# Antibody substitutions against the Klebsiella TolA C-terminal domain-containing protein

Target, the cell envelope integrity TolA C-terminal domain-containing protein from Klebsiella (possibly one domain of it; residues unprefixed): PLLPKPQMQMFEPEAYAGKMCTVRISIQRDGTLNSAIAEGGDPKLCKAAISAVTHAKIPPAPDENTWQIFKNAPLDFRP

Starting antibody Fv (heavy chain H:, light chain L:, each numbered sequentially): VH: QVQLKQSDAELVKPGASVKISCKASGYEFDLYALHWVKQKPEQGLDWIGYIALDNNLIKYNEKFKDKVTLTADKSSSTASMHLNSLTSEDSAVYFCKRPGPREDYWGQGTTLTVSS VL: DILMTQSHKFMSTSVGDRVSITCKASQDIFKRLAWYQQKPGRSPKVLIYSATNRATGVPDRFTGSGSGTDFTLTISNVQSEDLTDYFCQQYLSEPLTFGVGTKLELK

Backbone model:
Amino acid sequence: PLLPKPQMQMFEPEAYAGKMCTVRISIQRDGTLNSAIAEGGDPKLCKAAISAVTHAKIPPAPDENTWQIFKNAPLDFRP
Amino acid sequence: QVQLKQSDAELVKPGASVKISCKASGYEFDLYALHWVKQKPEQGLDWIGYIALDNNLIKYNEKFKDKVTLTADKSSSTASMHLNSLTSEDSAVYFCKRPGPREDYWGQGTTLTVSS
Amino acid sequence: DILMTQSHKFMSTSVGDRVSITCKASQDIFKRLAWYQQKPGRSPKVLIYSATNRATGVPDRFTGSGSGTDFTLTISNVQSEDLTDYFCQQYLSEPLTFGVGTKLELK
């Protein structure tokens, strides 16, 4: 399905091999980002991950149930 | 090395208020969310909420919204949890924590005993 | 709120055995599941994140499995230091919620 994914599939920066960051995002139904908060990981990767999410175009959720599940969700960034 | 050092155990009377502190060291304090967790014997763990200074964001579990106020001070790298109108149901060990994917960091816990 | 159910509060085992501790979420949590170990008087320690990944320094006798709503922590070759408390926690959505725990005891 065309659902928003809570995983870090769209971010694999090779400069951070072996490192991880978890960023919790909050989004609106239309994909507008409300916030992106580091919940742990490498500080440089976390700053890069927050920047990447802030500039990303997040698609609208395909339905209400999907949005309710993922409107506040953790994303794992793992190069 | 990441450390979270919490304030000492408290013994307080019902109706009072208390402040539990958590001093962070060894990491960039305002970059990450800092969470608080309550643990009662035999009742497990309850997530209280978090504070994220970089975003000026504080989130509460609805269950604790009227009981708890979270604050933090960047200059001292110290987060604090204020509990009001204490009852025996507030007796518990309280932890601050910084979650992570591969390892998280917990304070040592602060035991709060509310006794008449 | 997502309810995390650990159906057994206590489990008995012997050193050298294999034991499985279960955790059920009230809805799909998309493998946003952590397992914690807690020794008496100590802070919890993460063993497993993302349902299946061992945290830093965790021995390989600890294995996480499951997806959707049903999750299992398996301890193979149980050691005496493993006879303690285990909690699951979902971190998909707020409020973050924990199972009530399973105490692993010597048989």
């Amino acid at each position: 399905p065309l659902l928003p994914k809570p995983q870090m599939q769209m971010f694999e920066p090779e400069a951070y091999a072996g490192k991880m960051c978890t960023v919790r995002i909050s989004i609106q139904r239309d994909g507008t980002l409300n916030s992106a908060i580091a919940e742990g990981g490498d500080p440089k990767l976390c700053k890069a991950a927050i920047s990447a999410v802030t500039h990303a175009k997040i698609p609208p959720a395909p339905d209400e149930n999907t949005w309710q599940i993922f409107k506040n969700a953790p994303l794992d960034f793992r190069p | 090395q990441v450390q979270l050092k919490q304030s000492d155990a408290e013994l307080v009377k019902p109706g009072a208020s208390v402040k539990i502190s958590c001093k962070a060291s060894g990491y960039e304090f305002d970059l990450y969310a800092l969470h608080w967790v309550k643990q009662k014997p035999e009742q497990g763990l309850d997530w209280i909420g978090y504070i994220a200074l970089d975003n000026n964001l504080i989130k509460y579990n609805e269950k604790f919204k009227d009981k708890v106020t979270l604050t933090a001070d960047k200059s001292s790298s110290t987060a604090s949890m204020h509990l009001n109108s204490l009852t025996s149901e507030d007796s518990a060990v309280y932890f601050c924590k910084r979650p992570g994917p591969r390892e998280d960091y917990w304070g040592q816990g602060t035991t709060l005993t509310v006794s008449s | 709120d997502i309810l995390m159910t650990q159906s057994h509060k206590f489990m008995s085992t012997s050193v050298g055995d294999r034991v499985s501790i279960t955790c059920k979420a009230s809805q799909d949590i998309f493998k946003r599941l952590a397992w914690y170990q807690q020794k008496p008087g100590r802070s919890p320690k993460v063993l497993i994140y993302s349902a299946t990944n061992r945290a830093t320094g965790v021995p390989d006798r600890f294995t996480g499995s499951g997806s959707g709503t049903d999750f299992t922590l398996t301890i193979s070759n149980v050691q005496s230091e493993d006879l303690t408390d285990y909690f699951c926690q979902q971190y998909l959505s707020e409020p973050l919620t924990f199972g009530v725990g399973t105490k692993l005891e010597l048989k």

Every structure and binding outcome here was computed rather than measured.

## Asparagine in place of H:Glu28, alanine in place of H:Arg102, lysine in place of L:Arg32

This candidate ranked level with the starting design, which remained the incumbent. The CDR-H1 salt bridge to target Lys47 and the CDR-H3 hydrogen bond to Gly18 disappeared. In CDR-L1, lysine kept the packing on Pro74 and traded a hydrogen bond there for a salt bridge to Asp76, perhaps offsetting those losses.

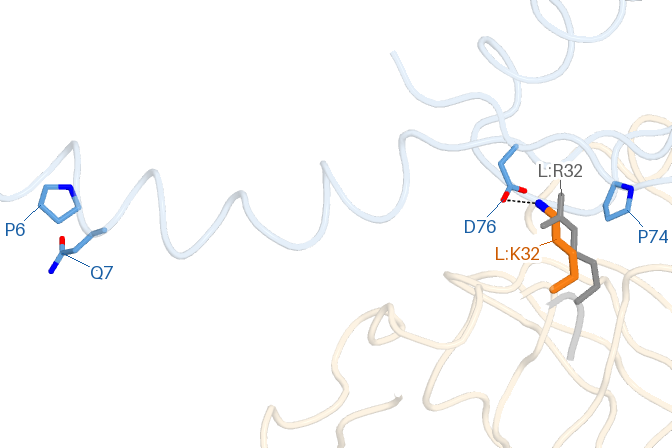
Lysine (orange) in place of L:Arg32 (gray), with target residues including Pro74 and Asp76 (blue). In every panel, a dashed line is a polar contact in that particular model; only those that persist from model to model count as bonds in the text.

## Arginine in place of H:Gly100

Predicted binding was far weaker, with no reliable pose. This CDR-H3 glycine had only grazed Glu39 and Gly40; a long side chain may have crowded the loop or restricted its backbone.

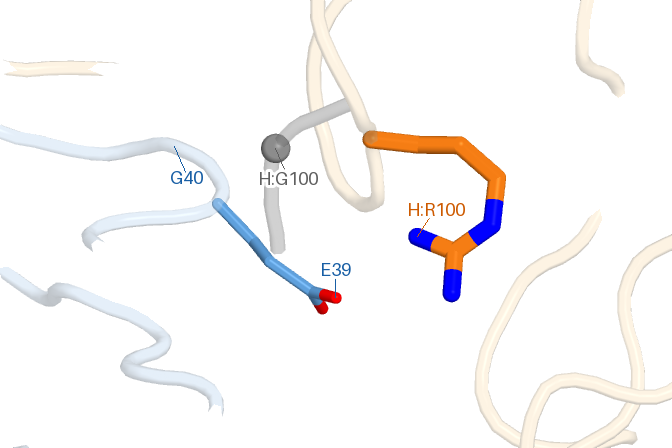
Arginine in place of H:Gly100, with Glu39 and Gly40.

## Tyrosine in place of H:Asp54

The predicted effect was positive, making this the incumbent. The CDR-H2 aspartate had no stable contact, whereas tyrosine packed on Ile50 in a target helix, plausibly covering exposed hydrophobic surface. L:Glu94 also gained a hydrogen bond to Asn72.

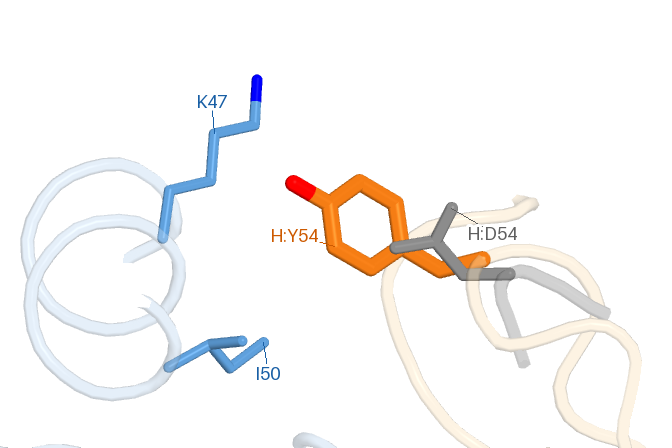
Tyrosine in place of H:Asp54, with Lys47 and Ile50.

## Proline in place of H:Ala33, glutamate in place of H:Asn55, phenylalanine in place of L:Leu92

The candidate ranked worse and was dropped. Proline, lacking an amide hydrogen, exchanged a backbone hydrogen bond with Ala38 for packing on Ile37. Glutamate lay against the same strand without asparagine's bond to Ala36. In CDR-L3, phenylalanine reached Ile69 and Pro74, while L:Arg32 paired with Asp76. The lost bonds may have outweighed these gains.

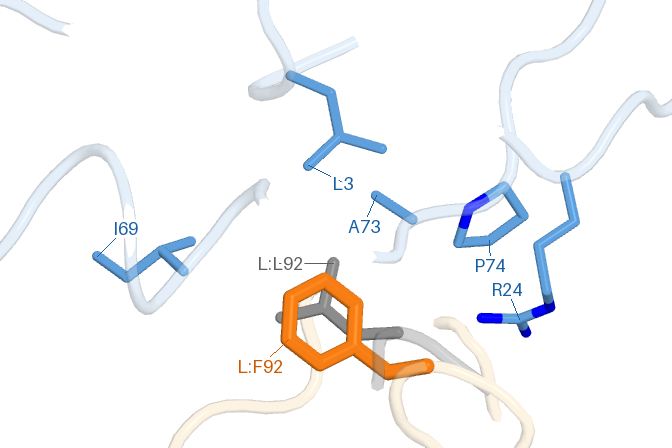
Phenylalanine in place of L:Leu92, with Arg24, Ile69, Ala73 and Pro74.

## Isoleucine in place of H:Leu57, tyrosine in place of L:Phe30, histidine in place of L:Tyr91

Predicted binding was essentially unchanged, so the incumbent stayed. Isoleucine preserved the packing on Ile37, and tyrosine retained Ile69 but lost Phe70. Histidine gave up Pro74 while keeping the backbone hydrogen bond to Arg24, suggesting that L:Tyr91's ring was dispensable.

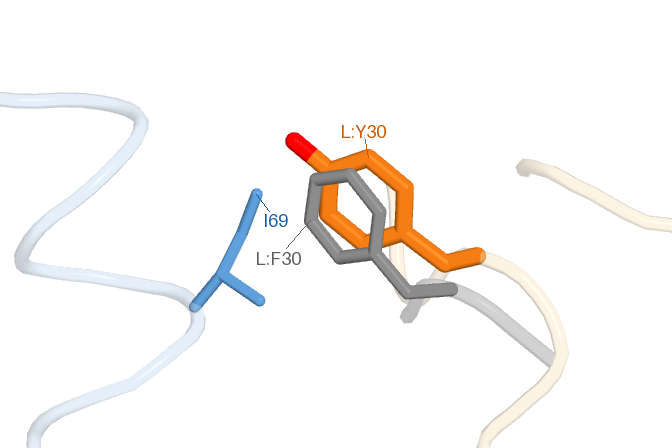
Tyrosine in place of L:Phe30, with Ile69 and the old binder overlaid on the new pose.

## Proline in place of H:Ala33, serine in place of L:Tyr91, phenylalanine in place of L:Leu92

This combination was expected to enhance affinity and became the incumbent. Proline again packed on Ile37, and L:Arg32 paired with Asp76. Both CDR-L3 backbone bonds to Arg24 survived, and L:Phe92 now covered Ile69, Phe70, Ala73 and Pro74. Serine may have made room for that ring, although this candidate also differed from the earlier proline and phenylalanine combination by retaining H:Asn55.

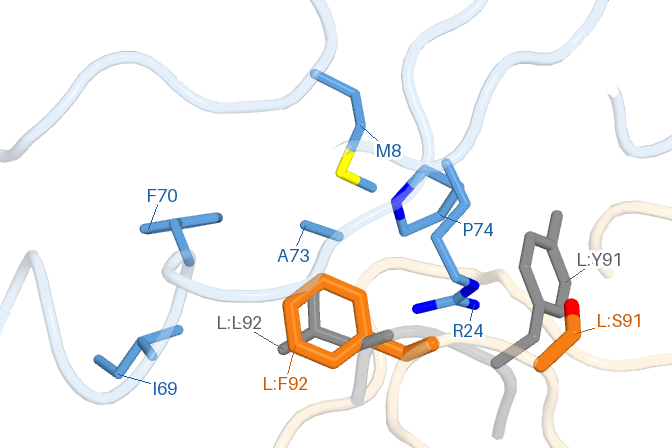
Serine in place of L:Tyr91 and phenylalanine in place of L:Leu92, with Arg24, Ile69, Phe70, Ala73 and Pro74.

## Leucine in place of H:Pro33, arginine in place of H:Pro99, tyrosine in place of H:Pro101

Predicted binding weakened. Leucine restored the Ala38 backbone bond and added packing, but arginine formed no salt bridge with Glu39, and tyrosine kept Met20 while losing Gly40. H:Gly100 lost its backbone bond to Glu39, suggesting that the flanking prolines had helped shape CDR-H3.

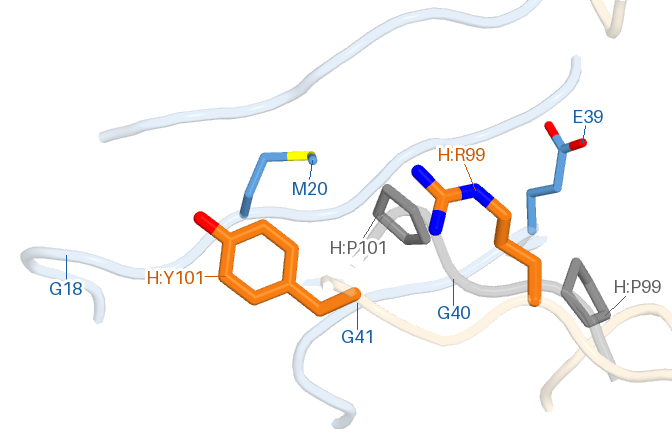
Arginine in place of H:Pro99 and tyrosine in place of H:Pro101, with Met20, Glu39 and Gly40 and the old binder overlaid.

## Alanine in place of H:Pro99, serine in place of L:Arg32, asparagine in place of L:Glu94

The candidate ranked far worse and could not be placed confidently. It removed the proline resting on Glu39 and the charges behind two salt bridges, L:Arg32 to Asp76 and L:Glu94 to Arg24. Any of these losses could have mattered.

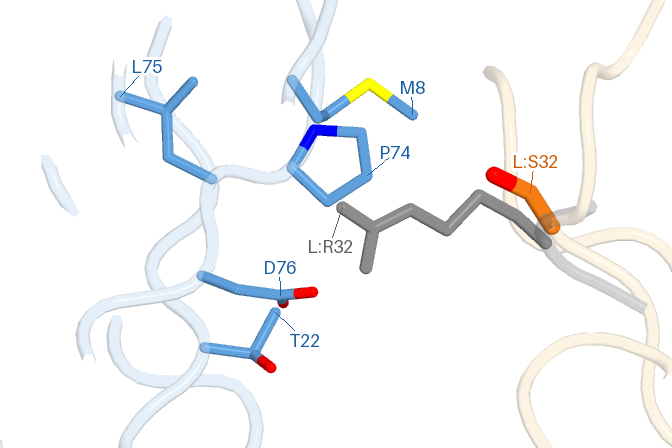
Serine in place of L:Arg32, laid onto the earlier pose, with Pro74 and Asp76.

## Tryptophan in place of H:Leu31, phenylalanine in place of H:Tyr32, histidine in place of L:Arg32

The predicted effect was strongly negative. In CDR-H1, tryptophan kept Lys47 but lost Pro43. Phenylalanine, lacking the hydroxyl, lost the Gly41 hydrogen bond and shifted from Ala38 and Gly40 to Pro43. Histidine, shorter and mostly neutral, made no Asp76 salt bridge. H:Gly100's bond to Glu39 also went.

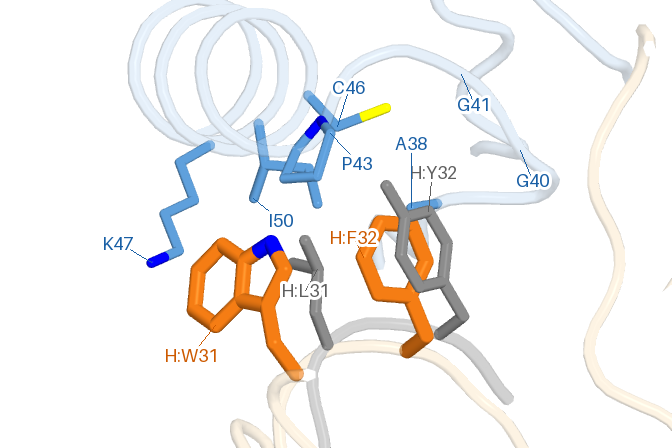
Tryptophan in place of H:Leu31 and phenylalanine in place of H:Tyr32, with Ala38, Gly40, Gly41, Pro43 and Lys47.

## Valine in place of H:Leu31, leucine in place of L:Phe30, arginine in place of L:Ser91

Much weaker binding was predicted, without a dependable pose. The smaller side chains may have fallen short of Pro43 and Lys47 on one side and Ile69 and Phe70 on the other. Arginine also brought a positive charge near Arg24.

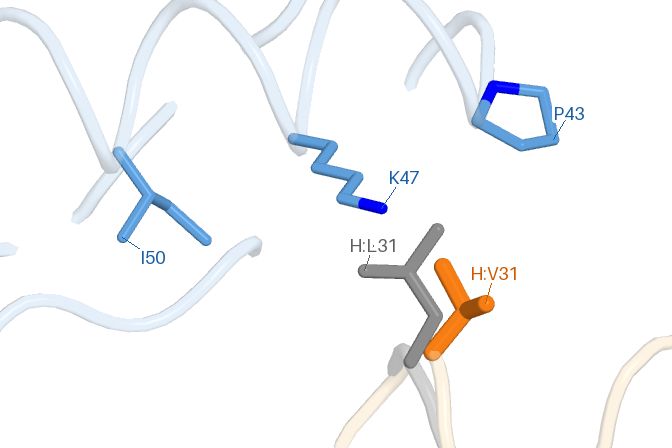
Valine in place of H:Leu31, with Pro43, Lys47 and Ile50.

## Glutamate in place of H:Asn55, isoleucine in place of H:Glu103, leucine in place of L:Phe92

These substitutions were expected to reduce affinity sharply. Glutamate again lacked the Ala36 bond, and position H:103 in CDR-H3 had no lasting contact either way. Leucine kept the backbone bond to Arg24 but none of the ring's packing, and L:Phe30 lost Phe70. Uncovering this hydrophobic patch seemed the likeliest cause.

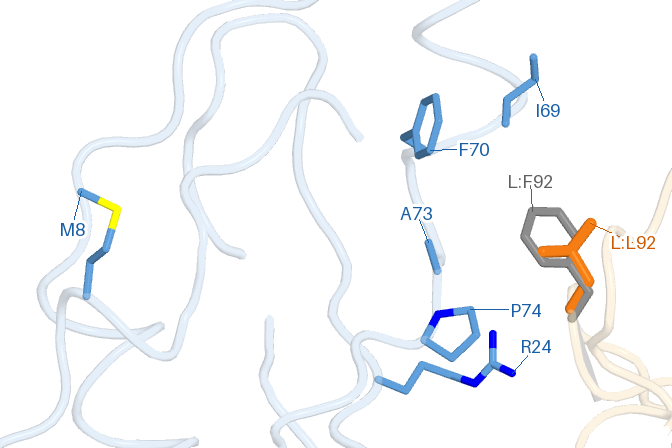
Leucine in place of L:Phe92, with Arg24, Ile69, Phe70, Ala73 and Pro74.

## Isoleucine in place of H:Pro33, asparagine in place of H:Gly100, asparagine in place of L:Arg32

This candidate ranked far below the incumbent, its pose uncertain. It altered the residue on Ile37, added a side chain where CDR-H3 bonded to Glu39, and removed the charge facing Asp76. Their separate effects could not be resolved.

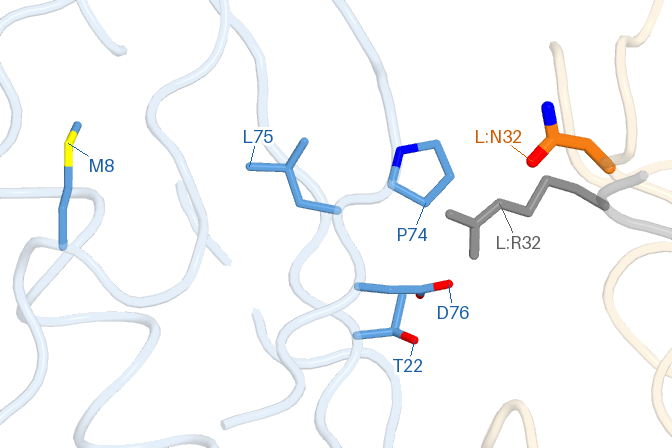
Asparagine in place of L:Arg32, with Pro74 and Asp76.

## Isoleucine in place of H:Asn55, serine in place of L:Phe30, asparagine in place of L:Glu94

Predicted binding fell steeply, and no convincing pose emerged. Isoleucine offered no polar group to Ala36, serine little surface to Ile69 and Phe70, and asparagine no charge to Arg24, so several contacts were probably weakened together.

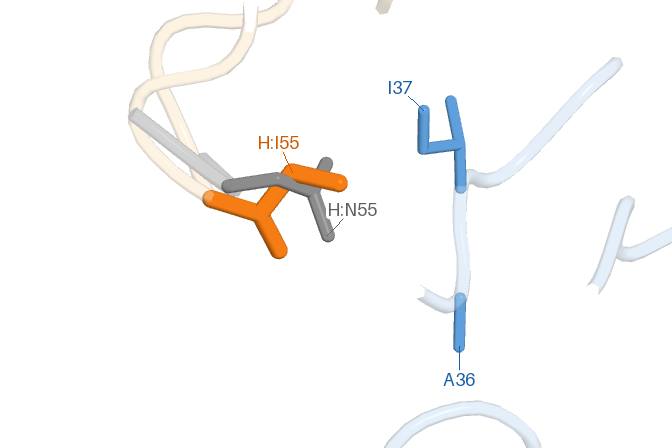
Isoleucine in place of H:Asn55, laid onto the earlier pose, with Ala36 and Ile37.

## Phenylalanine in place of H:Tyr54, leucine in place of H:Pro101, leucine in place of L:Phe30

The ranking was far worse. The heavy-chain replacements preserved packing on Ile50, Met20 and Gly40, and added Gly41. L:Leu30, however, lost steady contact, and L:Phe92 lost Phe70, Ala73 and Pro74, suggesting that the two light-chain rings had supported each other.

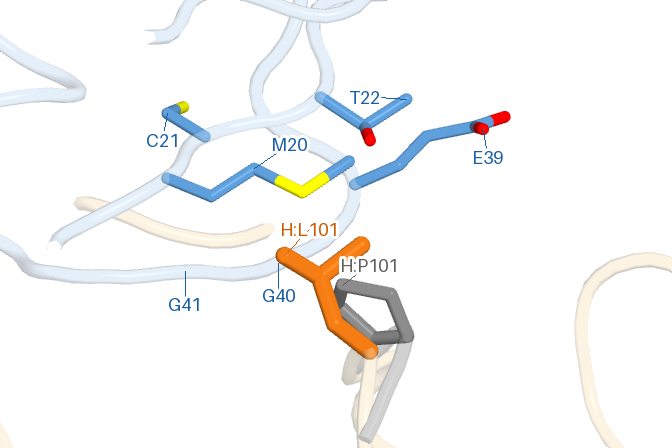
Leucine in place of H:Pro101, with Met20, Gly40 and Gly41.

## Lysine in place of H:Gly100, glutamine in place of H:Arg102, glutamate in place of L:Phe30

A large negative effect was predicted, with the pose unresolved. H:Arg102 had only brushed Gly18. Likelier causes were the bulk added beside Glu39 and the charge facing hydrophobic Ile69 and Phe70.

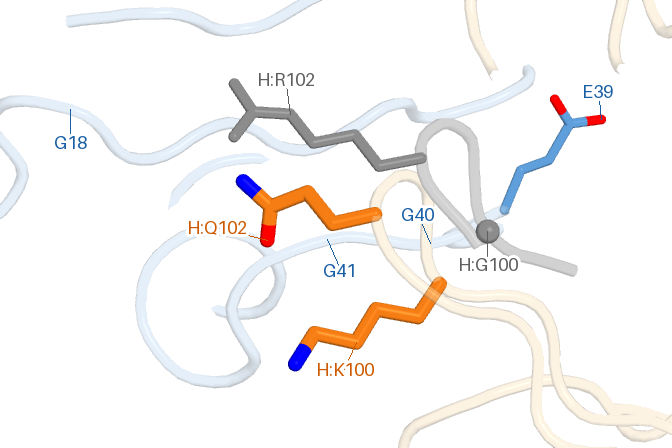
Lysine in place of H:Gly100 and glutamine in place of H:Arg102, with Gly18, Glu39 and Gly40.

## Arginine in place of H:Gly100, asparagine in place of L:Arg32, serine in place of L:Leu96

The candidate ranked worse. Arginine was accommodated in a pose this time, but without the Glu39 backbone bond, and the neighboring prolines lost Glu39 and Gly40. Asparagine lost Asp76 and scarcely reached Pro74, while serine gave up a marginal Arg24 contact. New packing elsewhere apparently did not compensate.

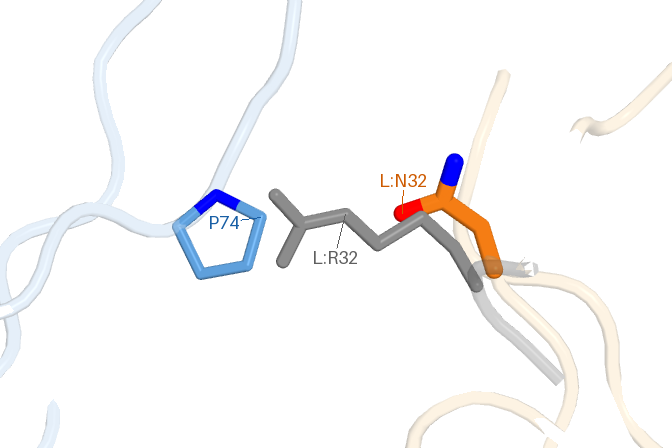
Asparagine in place of L:Arg32, with Pro74 and the old binder overlaid.

## Glutamate in place of H:Asn55, isoleucine in place of H:Glu103, alanine in place of L:Pro95

Predicted binding was stronger, and this became the incumbent. Glutamate packed along Ser35, Ala36 and Ile37, now keeping the Ala36 hydrogen bond. Neither other position contacted the target steadily. H:Ala52 gained Ile37 and H:Pro101 gained Gly41, while L:Glu94 traded its Arg24 salt bridge for packing on Asn72. Glutamate had also appeared in two poorer candidates, so the gain could not be assigned to it alone.

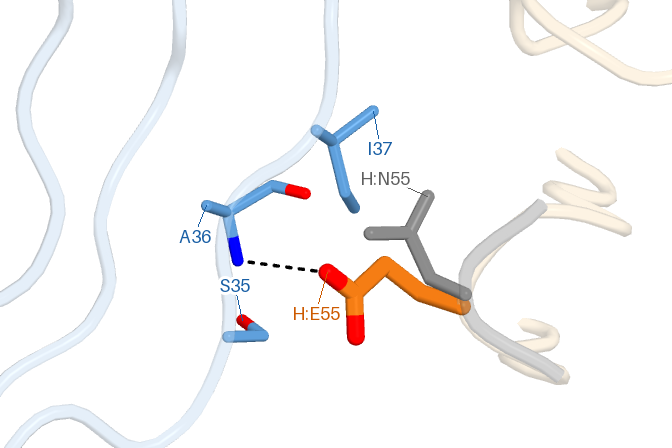
Glutamate in place of H:Asn55, with Ser35, Ala36 and Ile37.

## The resulting design

That candidate was the best overall, ranking far better than the start with a confidently predicted interface. It carried H:Pro33, H:Tyr54, H:Glu55, H:Ile103, L:Ser91, L:Phe92 and L:Ala95.

Final sequence: VH: QVQLKQSDAELVKPGASVKISCKASGYEFDLYPLHWVKQKPEQGLDWIGYIALYENLIKYNEKFKDKVTLTADKSSSTASMHLNSLTSEDSAVYFCKRPGPRIDYWGQGTTLTVSS VL: DILMTQSHKFMSTSVGDRVSITCKASQDIFKRLAWYQQKPGRSPKVLIYSATNRATGVPDRFTGSGSGTDFTLTISNVQSEDLTDYFCQQSFSEALTFGVGTKLELK

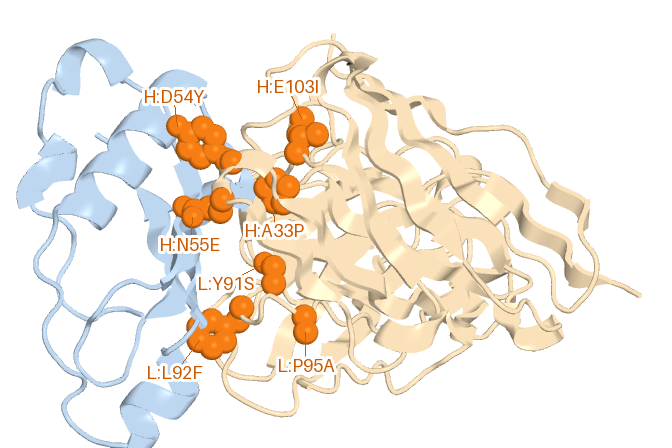
The final complex, with target in pale blue, binder in pale orange and substituted side chains as orange spheres.

## What the target wants from a binder

The predictions favored aromatic rings at L:30 and L:92 over the patch formed by Ile69, Phe70, Ala73 and Pro74. They accompanied a small residue at L:91, backbone bonds to Arg24, glutamate at L:94 beside Asn72, and a long cation at L:32 facing Asp76.

On the heavy chain, the clearest single gain came from tyrosine at H:54 against Ile50. The favored design surrounded Ile37 with H:Pro33, H:Tyr50, H:Ala52 and H:Leu57, and bonded Ala36 through a polar residue at H:55. It kept H:Leu31 on Pro43 and Lys47, H:Tyr32 bonded to Gly41, and the Pro-Gly-Pro of H:99–101 against Met20, Glu39 and Gly40.

The predictions disfavored adding a side chain at H:100. Candidates that removed either light-chain ring, the L:32 charge or a CDR-H3 proline also ranked worse, although those substitutions always came with others.